Mutating a nanobody against a bacterial dehydratase

The target is 3-hydroxyacyl-[acyl-carrier-protein] dehydratase from Anaerospora hongkongensis: MRSREMELLLPQRDPFLFVDELISADSREITGVMTYDTAFPFYQEYVPGKKTVPPTLLIEALVQCGGAGVNKLGITGRELWGLAALEKVRFFAAVSPGSSIKMVVQNHKLSSRLIKQSGESFCNGRRILRATWFCLKLNAALR

The starting binder is a nanobody, numbered sequentially along its chain: DVQLVESGGGLVQPGGSLRLSCAASESIATIIYLAWYRQGPGEQRELVAVIDDEGDTIYADSVKGRFTISRDNAKNMVYLLMSNLRPEDTAVYYCNRVNGTPWGQGTQVTVSS

Co-folded model of the target and the binder:
């Protein structure tokens, strides 16, 4: 179930909005959740009968969670954050329909123009993925 | 449109230091994000450090605490001060604006025992 707040915090819209709700956000840590159900349109099925969320979309969800949290803190008024680099990506488990995912993002650098974050996704306490990334402000090149 | 030329690479022993320079053909004062990248043998190019027009910086975890990016807008220069170098830092180093093209030739840094 999608929180209405998410459309205020992120520019993405369905079917490309992958965070249902922010649970908490502060200068150190951001937590959000996402449930994958039958309405999710992007499952892959390399093994018949076994649908999974594409790994690249799990990364996108984690980055969206981080960006939404930064926006909730009030750091980015009207400007949008763009992913500049992604590093240290590791996947530990697949995500299937019916899964609820907790995303936990650590803020390593929060400034007016530069963000560095890392994060992990969990299902029932089991780690799904881990990544570190940098963001910069879109459309800031002209200042 | 701006051309960026890297220099200052060389052969250095582990634990040594080098300062890389990047000379711009035009003013960099209006460029918000400038960066150093590196590419090791058989590897993809990776971001090493970013500096914005206010002097804030971000570093890859592999170099944080050892490398320092800086810019001198008056001289149209970007620098990378590398200290406590390790064999893993061996790469061709490139300077560019974020999302910039074309790439320069780079400058080779070799750290060997």
């Amino acid at each position: 179930m999608r929180s209405r707040e998410m459309e205020l915090l992120l520019p993405q819209r369905d079917p490309f909005l992958f965070v249902d709700e922010l649970i908490s956000a502060d200068s150190r840590e951001i937590t959000g959740v996402m449930t994958y159900d039958t309405a999710f349109p992007f499952y892959q099925e390399y093994v018949p009968g076994k649908k999974t969320v594409p790994p690249t979309l799990l990364i996108e969800a984690l980055v969206q969670c981080g960006g939404a949290g930064v926006n909730k803190l009030g750091i980015t008024g009207r400007e949008l954050w763009g992913l500049a680099a992604l590093e240290k990506v590791r996947f530990f488990a697949a995500v299937s329909p019916g899964s609820s995912i907790k995303m936990v993002v650590q803020n390593h650098k929060l400034s007016s123009r530069l963000i560095k974050q890392s994060g992990e996704s969990f299902c029932n306490g089991r780690r799904i993925l881990r990544a570190t990334w940098f963001c910069l402000k879109l459309n800031a090149a002209l200042r | 449109d701006v051309q960026l030329v890297e220099s200052g690479g060389g052969l250095v022993q582990p634990g040594g230091s080098l300062r890389l320079s990047c000379a711009a053909s035009e003013s960099i004062a209006t460029i918000i994000y400038l960066a150093w990248y590196r590419q090791g043998p058989g590897e993809q190019r990776e971001l090493v450090a970013v500096i914005d027009d206010e002097g804030d910086t971000i570093y890859a975890d592999s170099v944080k605490g050892r490398f320092t990016i800086s810019r001198d807008n008056a001289k149209n220069m970007v620098y990378l001060l590398m200290s406590n170098l390790r064999p893993e830092d061996t790469a061709v180093y490139y300077c560019n604006r974020v999302n910039g093209t074309p790439w320069g030739q780079g400058t080779q840094v070799t750290v060997s025992s």

The site spans several target strands, a loop and a short helix. Target residues Lys109, Arg113 and Lys116 supply positive charge, while Leu114, Phe134, Leu136 and the helix around Ala140 offer nonpolar surface. Every structure and binding outcome here comes from computation, not experiment. Each candidate is made from, and compared with, the best design so far, called the working design.

The first candidate carries I58M in CDR2, where isoleucine rests against target Lys109, Leu114, Ile115, Lys116 and Phe134. As a result, predicted affinity rises, and the mutation is kept. Methionine touches Lys109, Leu114 and Phe134 and gains no partner, so the contacts do not explain the improvement. Its flexible, unbranched chain may simply fit more comfortably.

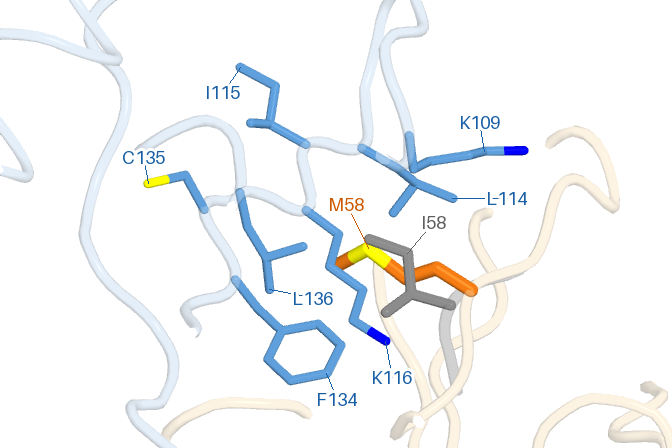
I58M beside target Lys109, Leu114 and Phe134, with the old side chain gray, the new one orange and target residues blue. Only one of the repeated predictions is pictured each time, with dashes for its possible hydrogen bonds; the text counts only contacts that most of the models share.

Next, D52K replaces a CDR2 aspartate lying against target Arg113. What this does to predicted binding is weaken it severely, and the mutation is dropped. No reliable bound arrangement emerges. A likely cause is repulsion between the new lysine and the arginine.

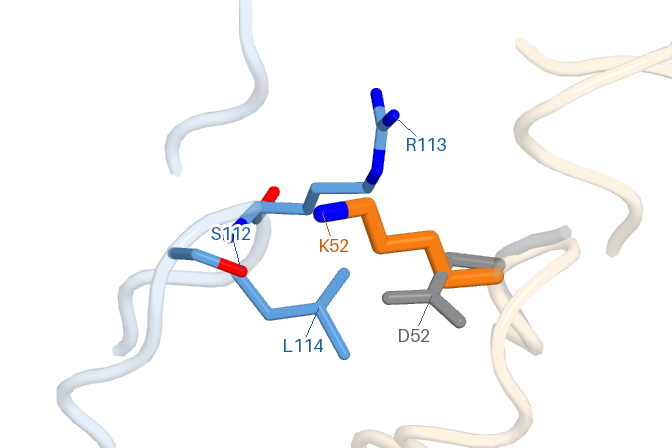
D52K laid onto the working design's pose, near target Ser112, Arg113 and Leu114.

Another candidate combines T57S and N99F. In CDR2, Thr57 hydrogen-bonds through its backbone to target Lys109, while Asn99 in CDR3 has no lasting contact. Relative to the working design, the pair is predicted to bind better, and both mutations carry forward. Serine preserves the backbone bond, and phenylalanine settles against target Ala84, Ala141 and Leu142. Covering that nonpolar patch is a plausible source of the gain, though neither mutation is tested alone.

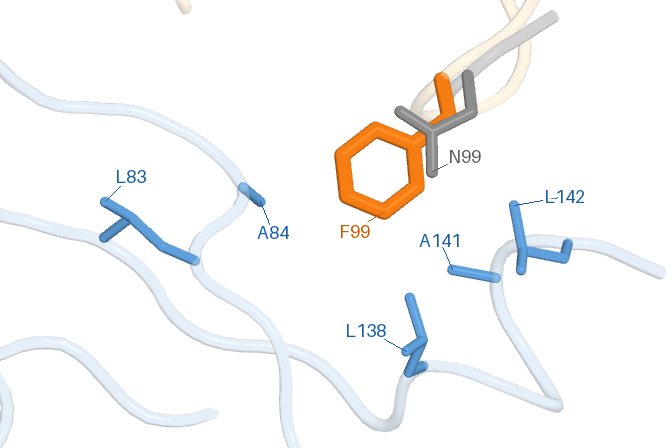
N99F among target Leu83, Ala84, Leu138, Ala141 and Leu142.

D56I changes a CDR2 aspartate that forms a salt bridge with target Lys109 and leans on Leu114. It is expected to make the binder far less potent and is discarded. Isoleucine only grazes target Lys109, Ser111 and Leu114. It probably removes the lysine's charge partner without burying enough surface to compensate.

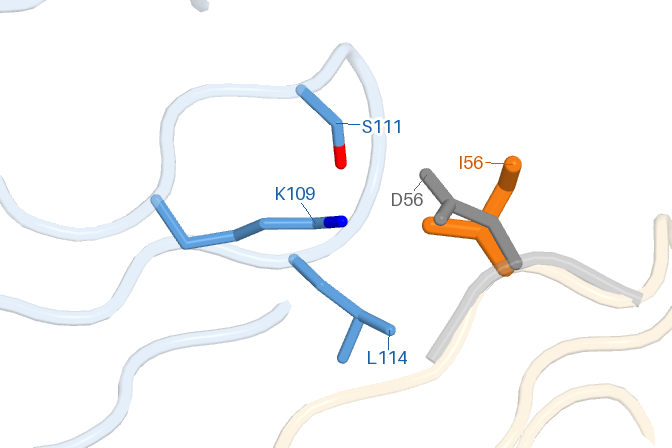
D56I beside target Lys109, Ser111 and Leu114.

D53S and R97I come together. Asp53 in CDR2 forms a salt bridge with target Arg113, and Arg97 in CDR3 hydrogen-bonds to the backbone of target Arg143. With these mutations, predicted affinity falls, so neither is kept. Serine hardly reaches Arg113, isoleucine finds no stable partner, and binder Ile32 and Tyr33 lose packing against the target helix. Either lost polar interaction could be responsible.

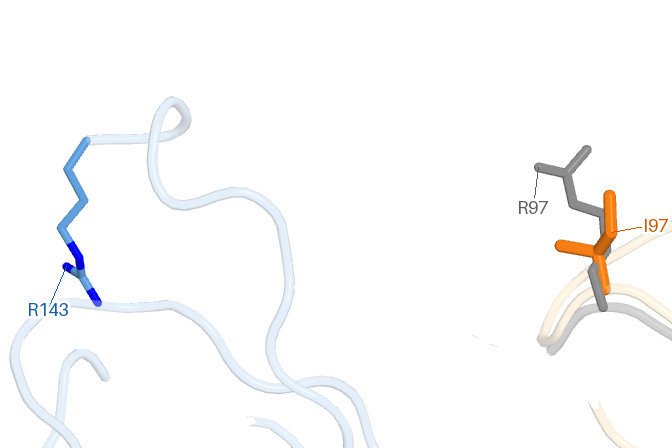
R97I near target Arg143.

E54D shortens a CDR2 glutamate that also forms a salt bridge with target Arg113. Its predicted effect is to leave binding about as it is, and the working design stands. Aspartate makes no persistent contact, so the direct bridge appears dispensable. A negative charge nearby may be enough, since electrostatic attraction acts beyond touching distance.

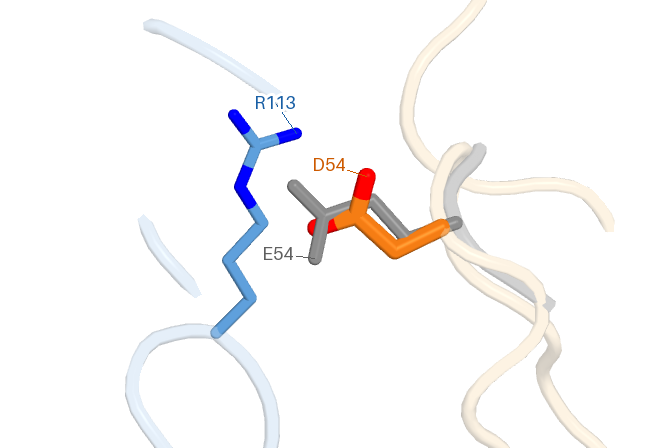
E54D near target Arg113.

M58W alters the methionine now nestled among target Lys109, Leu114, Ile115, Phe134 and Leu136. This candidate is predicted to bind worse than the working design and is set aside. Tryptophan lies against target Ala85 and Phe134 instead, while binder Ser57 and Tyr59 lose their backbone hydrogen bonds to target Lys109 and Lys116. The bulky ring seems to push this stretch of CDR2 out of place.

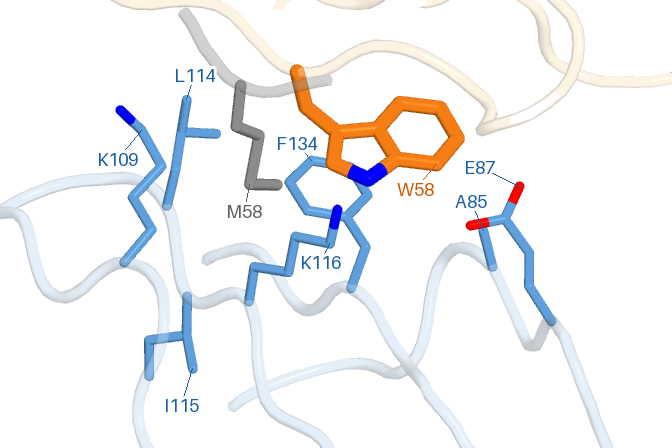
M58W with target residues including Ala85, Lys109, Lys116 and Phe134.

The next candidate pairs Y33P with R97W. Tyr33 in CDR1 hydrogen-bonds to the backbone of target Arg113 and Lys137 and contacts Arg113, Leu114, Leu136, Ala140 and Ala141. Arg97 bonds to the target backbone at Arg143. The mutations are expected to leave the binder far less potent, and both are dropped. The prediction yields no dependable complex. Proline cannot replace tyrosine's ring or hydroxyl and may distort the loop, but the tryptophan could also contribute.

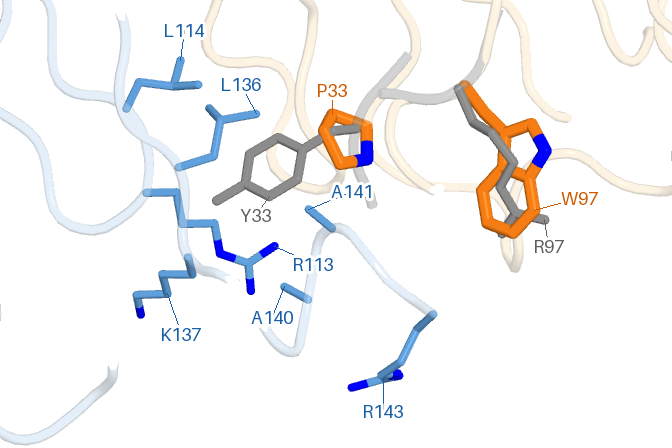
Y33P and R97W laid onto the working design's pose, near target Arg113, Leu136, Lys137 and Arg143.

D53W replaces the aspartate paired with target Arg113. As a result, much predicted affinity is lost, and the mutation is not kept. Tryptophan lies against the arginine, and binder Asp52 picks up a salt bridge to it. These new contacts do not account for the drop, although such a large ring may be hard to accommodate here.

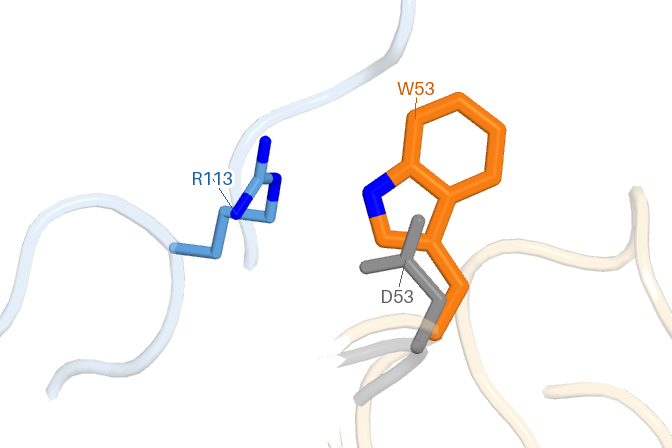
D53W beside target Arg113.

M58I restores the starting residue, removing methionine from its place among target Lys109, Leu114, Ile115, Phe134 and Leu136. In the prediction this weakens binding, so methionine stays. Isoleucine retains Lys109, Leu114 and Phe134 but misses the others. The result agrees with the first candidate and suggests that branching near the backbone suits this spot less well.

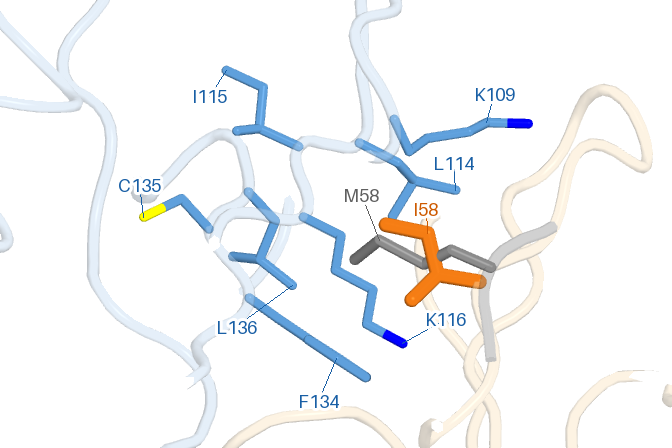
M58I among target Lys109, Leu114, Ile115, Phe134 and Leu136.

T30N, D53A and T101D arrive as a set. Thr30 in CDR1 and Thr101 in CDR3 have no regular target partners, while Asp53 pairs with target Arg113. The candidate is predicted to bind about as well as the working design and is not adopted. Asn30 just brushes target Leu142, and Ala53 and Asp101 make no lasting contact. Unless the other mutations mask a cost, the salt bridge from position 53 is expendable, which points to bulk as tryptophan's problem there.

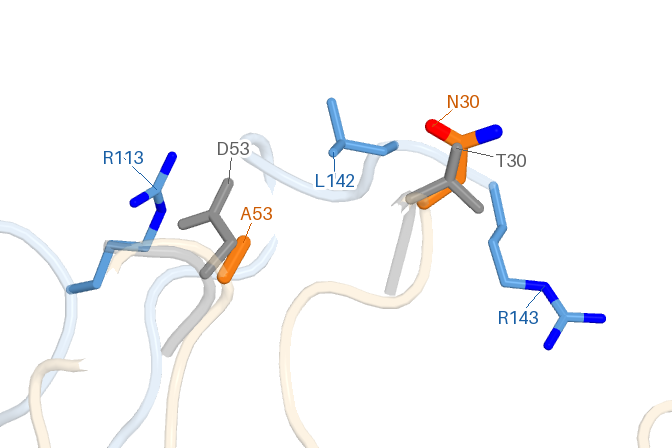
D53A and T30N with target Arg113, Leu142 and Arg143.

Another candidate carries I32L, V98P and F99V. Ile32 in CDR1 touches target Ala140, Val98 in CDR3 touches Leu136, and Phe99 covers Ala84, Ala141 and Leu142. The binder is expected to be about equally potent, and the working design is unchanged. Leucine keeps Ala140 and adds target Arg113, proline keeps Leu136, and valine reaches only Ala141. Binder Arg97 also loses its hydrogen bond. Gains and losses may cancel, or these positions may accept a range of nonpolar shapes.

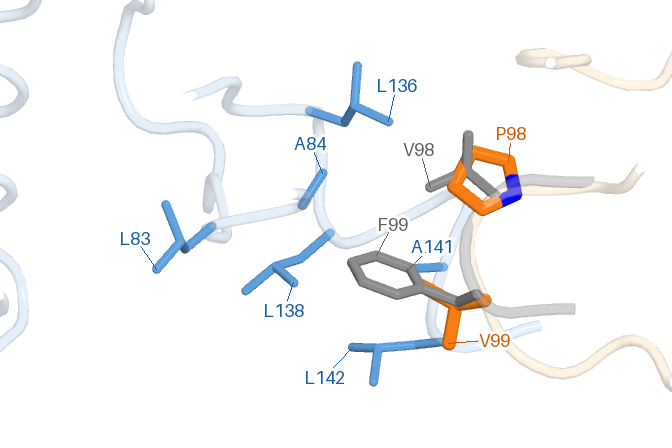
F99V and V98P near target Ala84, Leu136, Ala141 and Leu142.

T30N and D53A now appear with V50I. Thr30 has no stable contact, Asp53 pairs with target Arg113, and Val50 in CDR2 lightly touches target Leu114 and Leu136. With this combination, predicted affinity increases, and all three mutations carry forward. Asn30 and Ala53 stay clear of the target, and Ile50 still only skims the leucines. Elsewhere, binder Asp56 gains a hydrogen bond to target Ser111, Phe99 reaches Leu136, and Met58 trades Leu136 for Lys116. The larger isoleucine may nudge its neighbors into a better fit, but the earlier set also contained T101D, so the comparison does not isolate V50I.

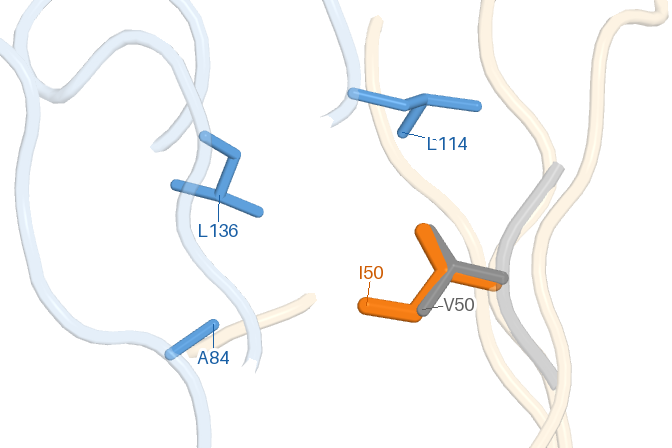
V50I near target Ala84, Leu114 and Leu136.

E54Q neutralizes the glutamate paired with target Arg113 while keeping nearly the same shape. It weakens predicted binding sharply and is discarded. Glutamine scarcely meets the arginine, and binder Phe99 loses contact with target Leu138 and Leu142. Since aspartate was tolerated earlier, charge seems to matter more than length here, perhaps especially now that Asp53 is gone.

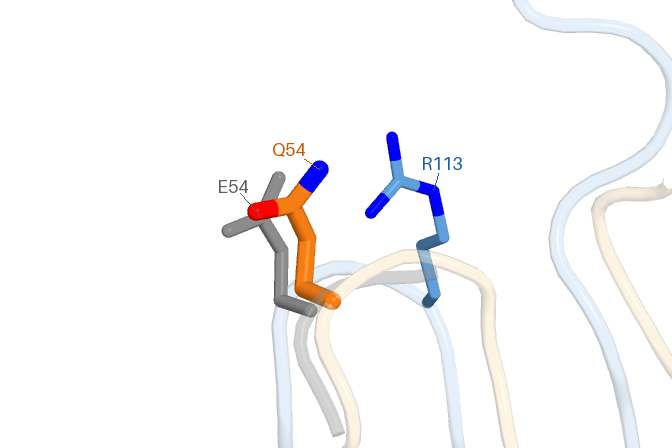
E54Q beside target Arg113.

E54R is combined with S57T. Glu54 pairs with target Arg113, and Ser57 bonds through its backbone to target Lys109. This candidate is predicted to bind far worse than the working design, and neither mutation is kept. No convincing bound structure is found. Threonine made the same backbone bond in earlier designs, so placing an arginine opposite Arg113 is the likelier cause.

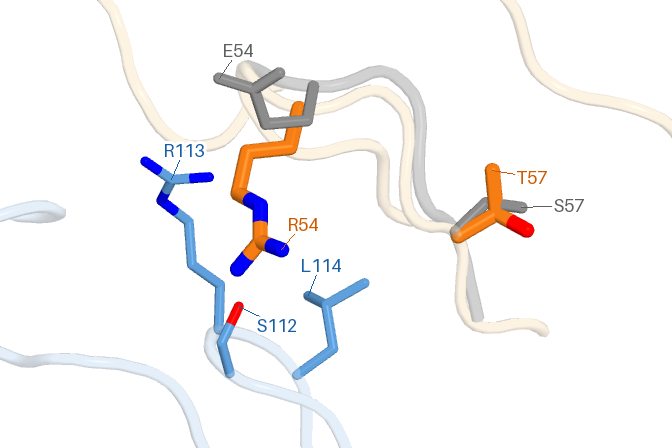
E54R and S57T laid onto the working design's pose, near target Ser112, Arg113 and Leu114.

The best design overall carries T30N, V50I, D53A, T57S, I58M and N99F. Its interface is modelled with confidence, and it is predicted to bind far better than the starting nanobody: DVQLVESGGGLVQPGGSLRLSCAASESIANIIYLAWYRQGPGEQRELVAIIDAEGDSMYADSVKGRFTISRDNAKNMVYLLMSNLRPEDTAVYYCNRVFGTPWGQGTQVTVSS

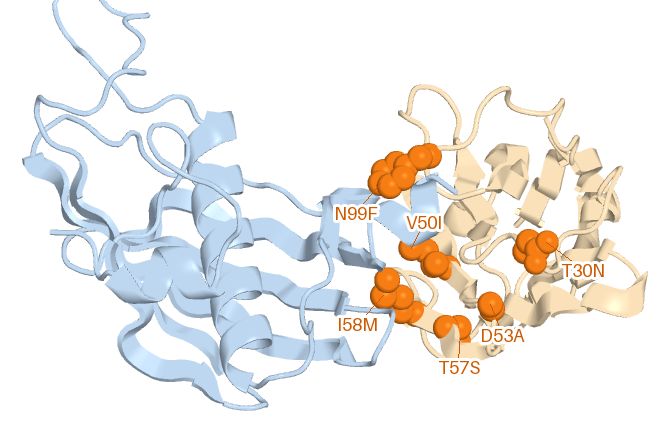
The final complex, with the target pale blue, the binder pale orange and side chains that differ from the start as orange spheres.

For this target, the predictions favor negative charge facing its basic residues: an acidic side chain at binder position 54 for Arg113, and aspartate at 56 for Lys109. Binder Asp61 also pairs with target Lys88 and Lys116, though it is never varied. Position 53 can give up its charge for a small alanine.

On the nonpolar surface, the predictions favor flexible methionine at binder position 58, with the backbone bonds from 57 and 59 intact. The best design also keeps Tyr33 bridging the target loop and helix, Leu47 against target Ala85 and Phe134, and nonpolar residues at 32, 50, 98 and 99, although the evidence for these individually is weaker. The predictions argue against positive charge at 52 or 54, neutral replacements at 54 or 56, tryptophan at 53 or 58, and the tested combinations that replace Tyr33 or Arg97.